The site on this target, a transposase IS200-like domain-containing protein from a marine sediment metagenome, posed a mixed chemical problem. A minibinder had to cover greasy helical surfaces, meet the backbone of a strand and accommodate scattered charges. Every structure and outcome here was computed, and none was measured.

Target sequence: MPRQKRKLGISKIYHIIARGNERKDIFLDDEDKNKFIQIITNKKKKNEYTLYAYCLMNNHLHLLLKEEEDNISRVMRRINTAYAYYFNKKYNRIGHVFQNRFRSEPVENDRYLISLVRYIHNNPVKAAT

The 63-residue starting binder: DKIALLTFFLKELKRKISENAKFLMTGEELKEFIKEKFPELYKEIKDISPEEIDKVIKKVNEQ

Predicted complex (target, then binder):
Amino acid sequence: MPRQKRKLGISKIYHIIARGNERKDIFLDDEDKNKFIQIITNKKKKNEYTLYAYCLMNNHLHLLLKEEEDNISRVMRRINTAYAYYFNKKYNRIGHVFQNRFRSEPVENDRYLISLVRYIHNNPVKAAT
Amino acid sequence: DKIALLTFFLKELKRKISENAKFLMTGEELKEFIKEKFPELYKEIKDISPEEIDKVIKKVNEQ
């Protein structure tokens, strides 16, 4: 149940990078970017995942995504499949739009952010500048 | 200045994801994210209301 998972407080939050095949562009105009945003925000269920942040570049994208009831691999497969269908239909293409594997890292494992938070904790006056 | 600390953290988080990233989380969601994943920072910003955090998020998104 989505409520029970949230009550347990366990949260996996990932920085995700997905890329176009052979670094090809995956967004050619603003309509394409808006379609991707529509796909990732139009969830079947409220608690599948939570999108905290995004950046859509021409040939890759970044997400900050909280894993909820569904794992990030299944989430990303559904999103990428839906977008690839749109993209291939619009541009009369066949085949994969995205590289098969995406990169992911739990955000709390980021060395820079960990060091930054430790700096802030130890030096709040200096860090507030 | 706790708001400045939060703003600084958000700008650095944005830069880590991508300089042009847009945050979609609410102030409440950001506060819970920090509480759960960066508890030392949470101690510094826990008294900032979710409504004030919403304003910080909006400002960072406009950068």

Each variant was compared with the template, the best design up to that point. Swaps always refer to the binder, and the residues named as their contact partners belong to the target.

The first variant combined L13F, S18Q and F23K. L13 had rested against L113, S18 against C55 and H62, and F23 against A53. Predicted affinity fell sharply. The variant could not be placed reliably on the target. Added bulk or the new charge may have disrupted the fit, but the swaps could not be judged separately.

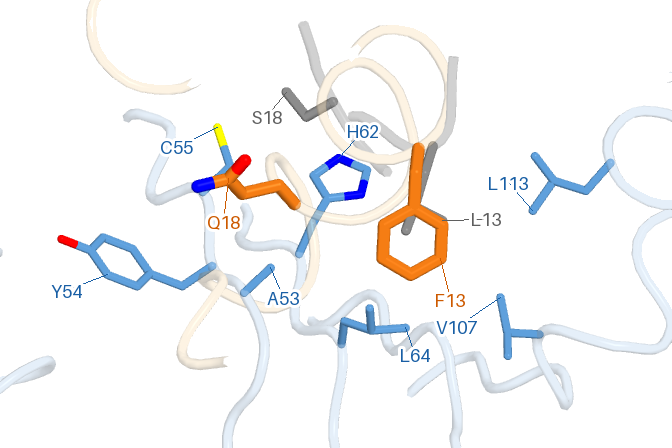
L13F and S18Q laid onto the earlier design's pose near target C55, H62 and L113, with old side chains gray, new ones orange and target residues blue. Each close-up shows one of several predicted models, with close polar atoms joined by dashes; the text follows the consensus of the predictions, so the two can differ.

Next came D1S, F8Q and L24V. D1 had grazed A128, and F8 had covered L116 and I120. L24 had touched L51 and Y54 while forming a backbone hydrogen bond with Y52. This variant ranked higher and became the template. V24 kept those interactions and added packing against Y52, S1 still grazed A128, and Q8 found no lasting partner. Valine suits strand-like backbones, a plausible benefit, though no single swap could take the credit.

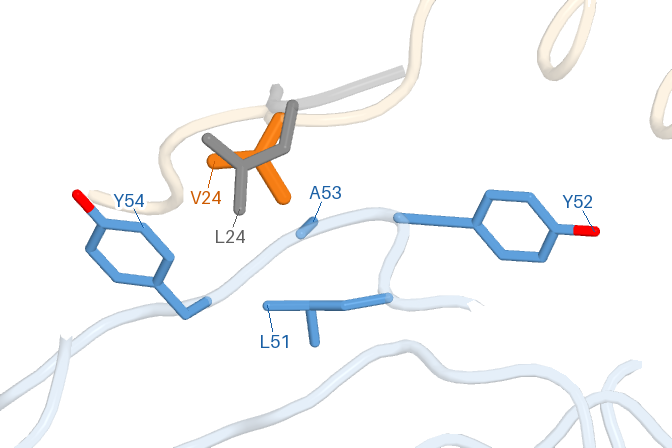
L24V beside target L51, Y52 and Y54.

A21V, E36L and L41G were tried together. A21 had brushed Y54 and C55, and L41 had brushed V117, while E36 had hydrogen-bonded to S11 and formed a salt bridge with K66. Predicted affinity was essentially unchanged, so the template stayed. All the new residues made only glancing contact. Either the lost polar bonds mattered little here or other changes offset them.

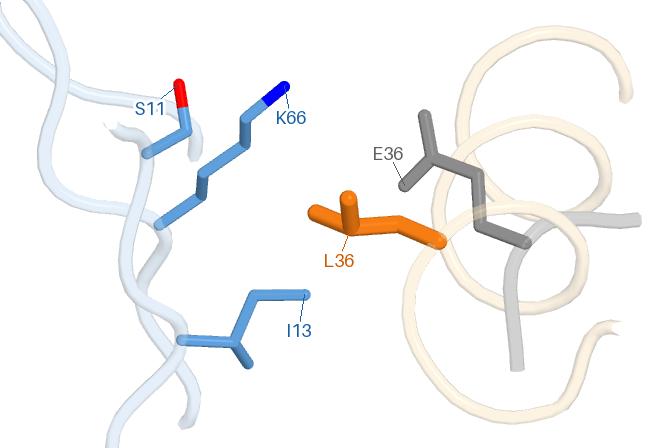
E36L near target S11 and K66.

Another variant carried K16E, S18R and V24L. K16 had formed a salt bridge with D110, S18 had touched C55 and H62, and V24 had lain along L51, Y52 and Y54. It ranked much lower. E16 lost the bridge and merely skimmed H15, R18 additionally reached M57, and L24 gave up packing against Y52. Reversing a charge beside an aspartate was a likely cost, though it was never tested alone.

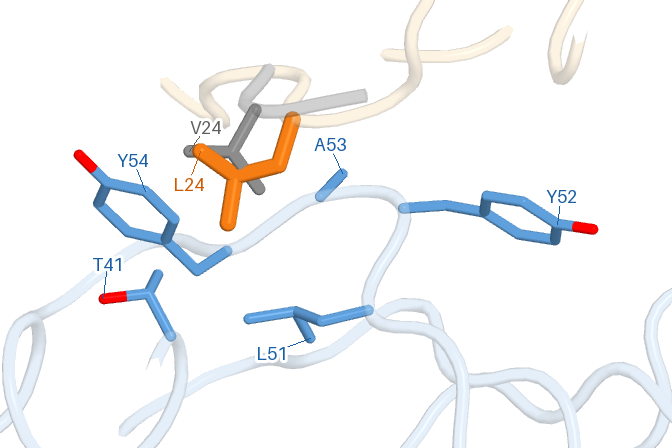
V24L next to target L51, Y52 and Y54.

I17N, K37I and E44Q followed. I17 had touched L64 and hydrogen-bonded through its backbone to H62. K37 had leaned on I13 and bonded to the backbone of S11 and V107, and E44 had grazed H121. Predicted affinity was far lower. N17 bonded to H15 instead, I37 made a backbone bond to N109, and Q44 had no consistent contact. The new bonds apparently could not replace the lost packing and lysine interactions.

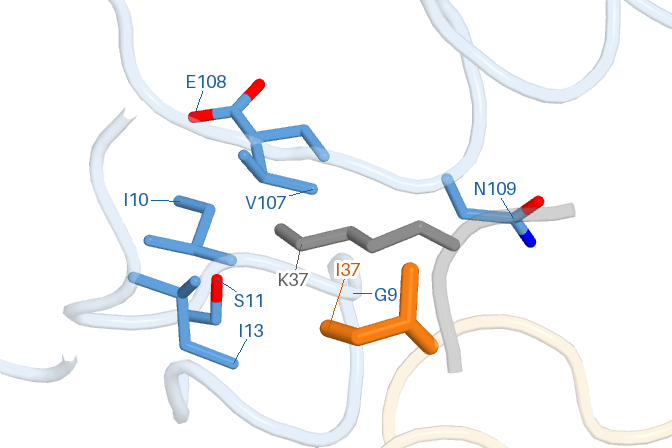
K37I among target S11, I13, V107 and N109.

V24E alone replaced the valine lying against L51, Y52 and Y54. The variant was inferior by the score. E24 preserved the backbone bond to Y52 and the contacts with L51 and Y54, but no longer packed against Y52. A carboxylate probably suited this largely nonpolar surface less well than a compact, branched side chain.

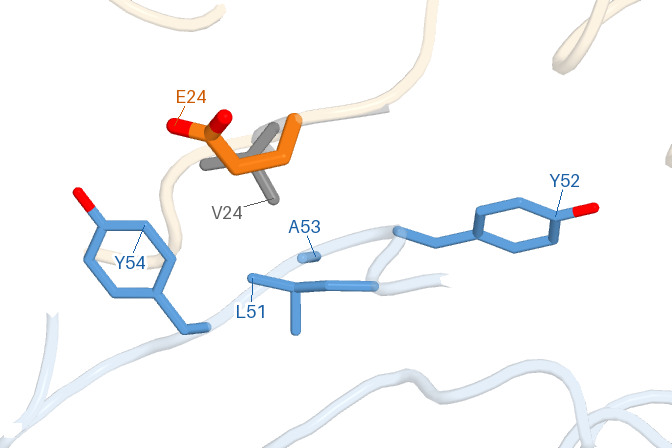
V24E alongside target L51, Y52 and Y54.

L13M, I17Q and K22L came as a set. L13 had lightly touched L64 and L113, I17 had engaged H62 and L64, and K22 had met Y54 through packing and a backbone bond. Predicted affinity dropped steeply. M13 and L22 reproduced the old contacts, whereas Q17 left both partners for H15. That made the polar residue at binder position 17 the leading suspect.

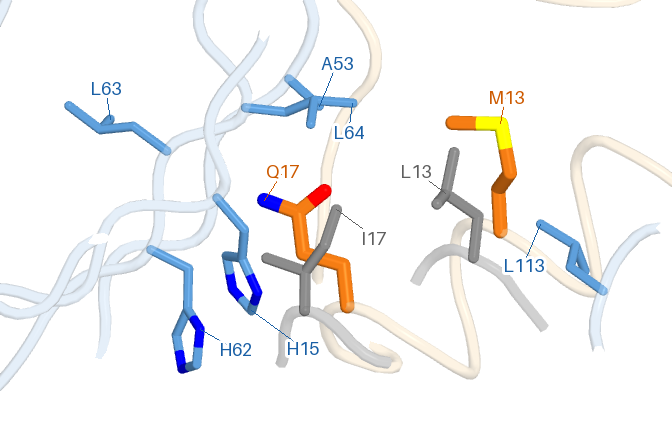
I17Q and L13M near target H15, H62, L64 and L113.

E29K reversed the charge of a residue resting on T50. It ranked lower. K29 only brushed Y52, and the binder's M25 lost its backbone hydrogen bond with Y52. The swap seemed to disturb the nearby strand pairing.

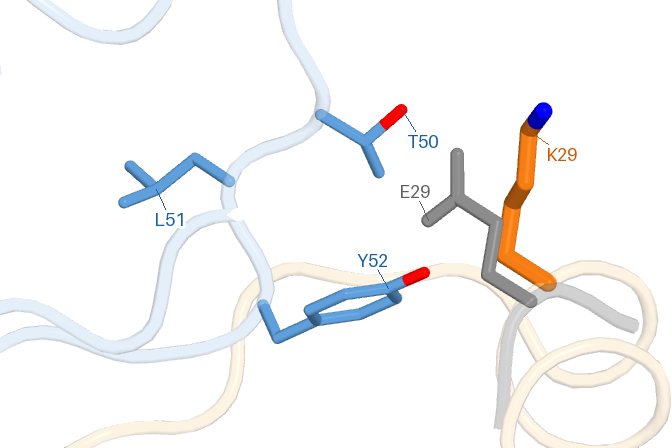
E29K by target T50 and Y52.

I17F put an aromatic ring in place of the isoleucine that met H62 and L64. Predicted affinity was much lower. F17 touched H15, A53, H62, L63 and L64, but the binder shifted. Its K16 lost the salt bridge with D110, its S18 left H62, and its F33 left V107. The ring was probably too large to fit without displacing other interactions.

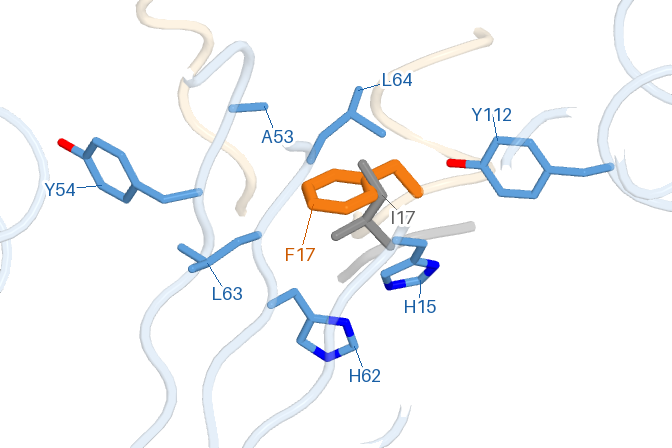
I17F amid target H15, A53, H62, L63 and L64.

E12V removed a glutamate that had hydrogen-bonded to Y112 and lain against Y112 and L116. The ranking hardly moved, and the template was retained. V12 settled against L113, L116 and V117, so nonpolar contact may have roughly repaid the lost bond.

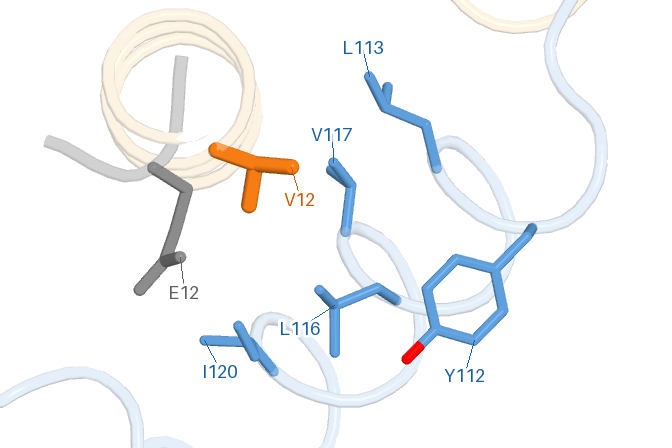
E12V facing target Y112, L113, L116 and V117.

K37G deleted the side chain that touched I13 and bonded to the backbone of S11 and V107. Predicted affinity fell. G37 came only fleetingly near S11 and E108. Although other binder residues gained contacts with H62 and L64, these seemingly did not make up for the lysine's long hydrocarbon stem and hydrogen-bonding tip.

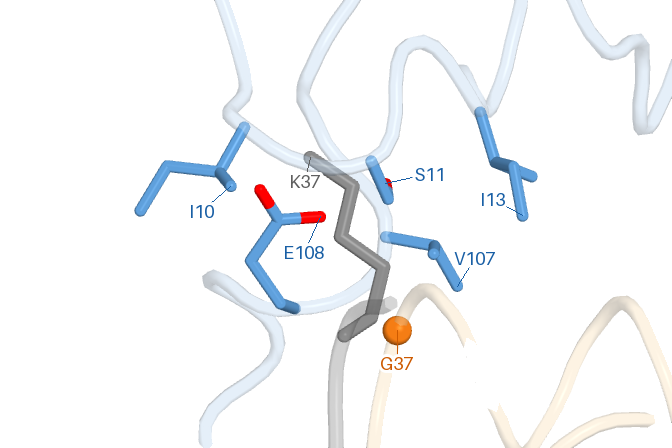
K37G near target S11, I13, V107 and E108.

F33Y added a hydroxyl to the ring nestled among I13, Y52 and V107. This variant ranked lower. Y33 held on to I13 and Y52 but lost V107, and new contacts elsewhere did not compensate. The hydroxyl may have been awkward in this hydrophobic patch.

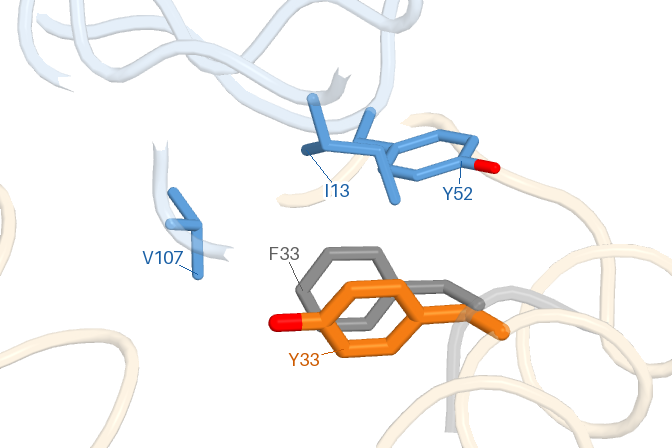
F33Y against target I13, Y52 and V107.

F33K exchanged the same ring, with its contacts to I13, Y52 and V107, for lysine. The result was far inferior by the score. No dependable binding arrangement emerged, consistent with a patch that favored a nonpolar ring over a flexible, charged chain.

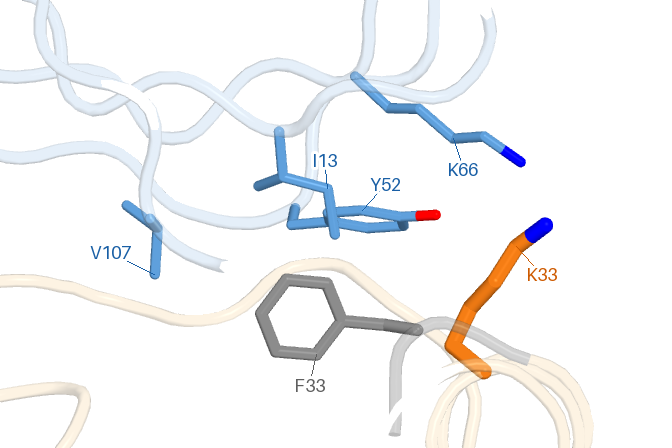
F33K with target I13, Y52 and V107.

E12P returned to the glutamate in the first helix that bonded to Y112 and touched L116. Predicted affinity rose, and this variant became the template. P12 sat against Y112 and L116 without the hydrogen bond. Further along, the binder's L5 regained contacts with A127 and A128 that had vanished with the earlier template change, and its Q8 bonded to the backbone of A127. Since valine had brought no gain, hydrophobicity alone was an unlikely explanation. Proline may have bent the helix and seated its N-terminal end better.

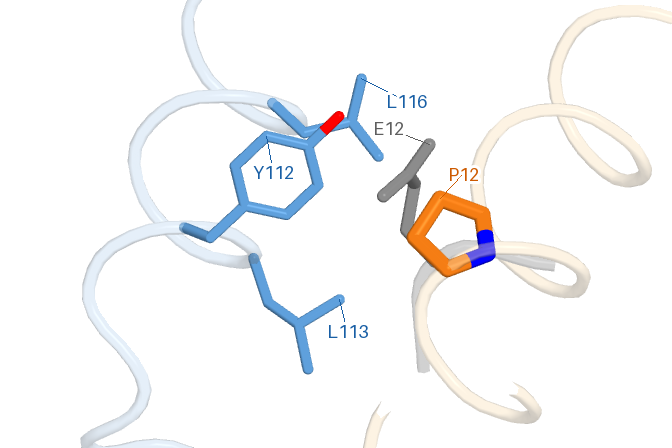
E12P beside target Y112 and L116.

L13Y, K37L and E44Y were then combined. L13 had touched L64 and L113, and E44 had skimmed I120, H121 and P124. K37 had contacted I13, bonded to the backbone of S11 and formed a salt bridge with E108. The variant ranked far lower. Y44 gained a hydrogen bond to H121, but Y13 lost L64, L37 kept only I13, and the binder's A4 and L5 lost their hold around A127 and A128. Those losses together probably outweighed the new bond.

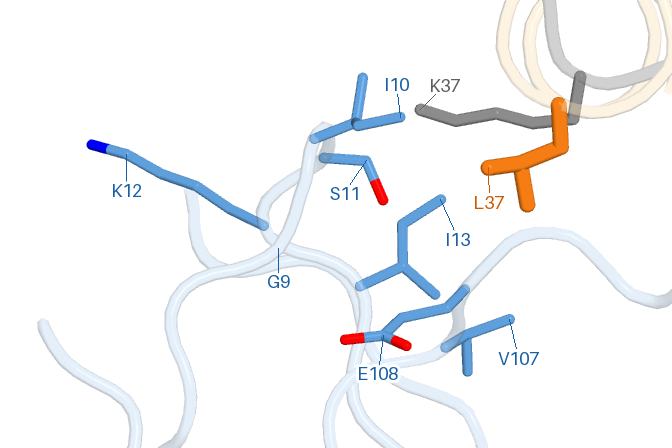
K37L near target S11, I13 and E108.

F38L shrank a loop residue that had spanned E108, L113 and V117. Predicted affinity fell heavily. L38 maintained no contact with the target, and the binder's A4 and L5 again lost their contacts around A127 and A128. Leucine presumably lacked the reach and flat face of the ring.

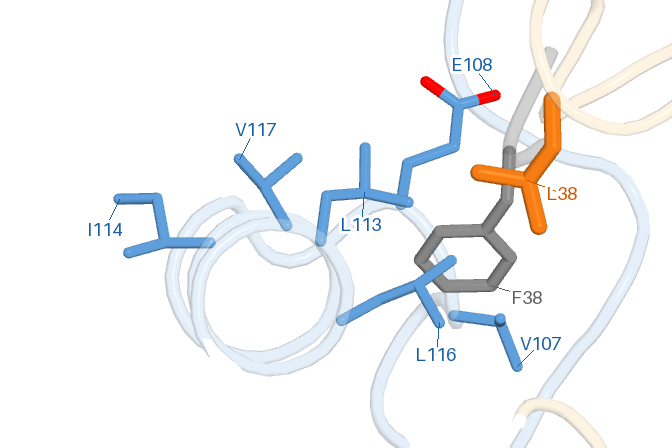
F38L opposite target E108, L113 and V117.

A further variant joined L5F, F33V and F38Y. L5 had touched I120, A127 and A128, F33 had met I13, Y52 and V107, and F38 had covered E108, L113 and V117. It was inferior by the score. F5 added P124, but V33 lost V107 and Y38 retained only V117. The loss was milder than with F38L, hinting that a ring at binder position 38 helped, although the accompanying swaps clouded the comparison.

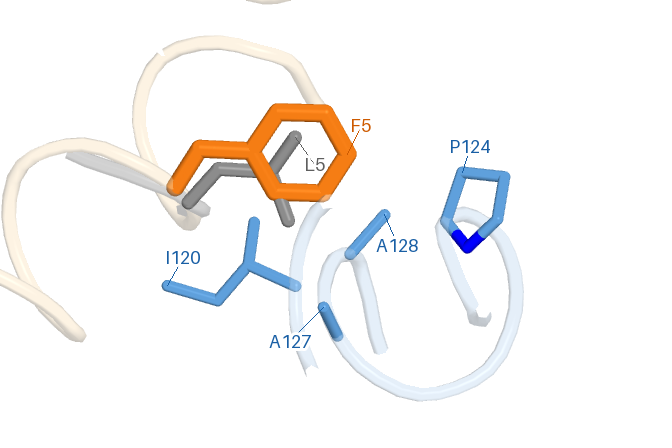
L5F by target I120, P124, A127 and A128.

E36I replaced the glutamate that formed a salt bridge with K66. Predicted affinity was lower. I36 scarcely reached K66, while the binder's K16 left V107 and gained a bridge to E105. Losing the K66 bridge may have contributed, but the earlier variant containing E36L had shed it without a net penalty. Isoleucine's poorer fit in a helix was another possibility.

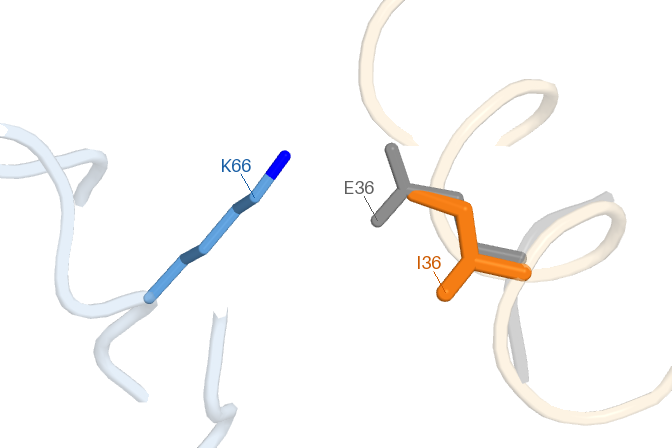
E36I near target K66.

N20P altered a loop residue that had only grazed C55. The variant ranked much lower. It could not be positioned on the target with any certainty. So faint a contact did not explain the loss, but proline may have prevented the loop from taking the shape needed to reach the target's strand.

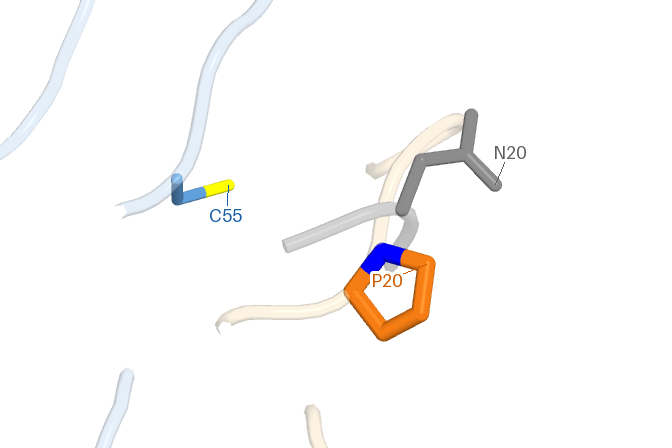
N20P close to target C55.

The best design overall carried D1S, F8Q, E12P and L24V. It ranked far higher than the starting binder, and its interface was predicted with confidence.

Final sequence: SKIALLTQFLKPLKRKISENAKFVMTGEELKEFIKEKFPELYKEIKDISPEEIDKVIKKVNEQ

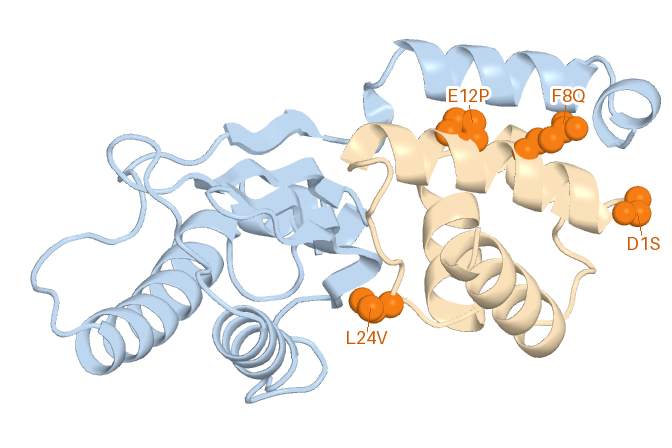
The final complex, with the target pale blue, the binder pale orange and the side chains changed by D1S, F8Q, E12P and L24V as orange spheres.

The predictions favored a binder whose K22, V24 and M25 paired their backbones with the target's Y52 and Y54, with a compact nonpolar side chain at position 24. They favored isoleucine at binder position 17 against the target's L64, phenylalanine at 33 among I13, Y52 and V107, and phenylalanine at 38 over L113 and V117. Proline suited position 12, against the target's Y112 and L116, and accompanied closer contact between the binder's N-terminus and the target's A127 and A128.

Around these anchors, the predictions favored lysine at binder position 37, facing the target's S11 and E108, and glutamate at 29. Less certainly, they favored lysine at 16 for the target's D110 and glutamate at 36 for its K66. They argued against charge at binder positions 24 and 33, a hydroxyl on the ring at 33, an aromatic or probably a polar residue at 17, leucine at 38 and proline at 20. Extra contacts were not enough when they displaced the ones holding the binder in position.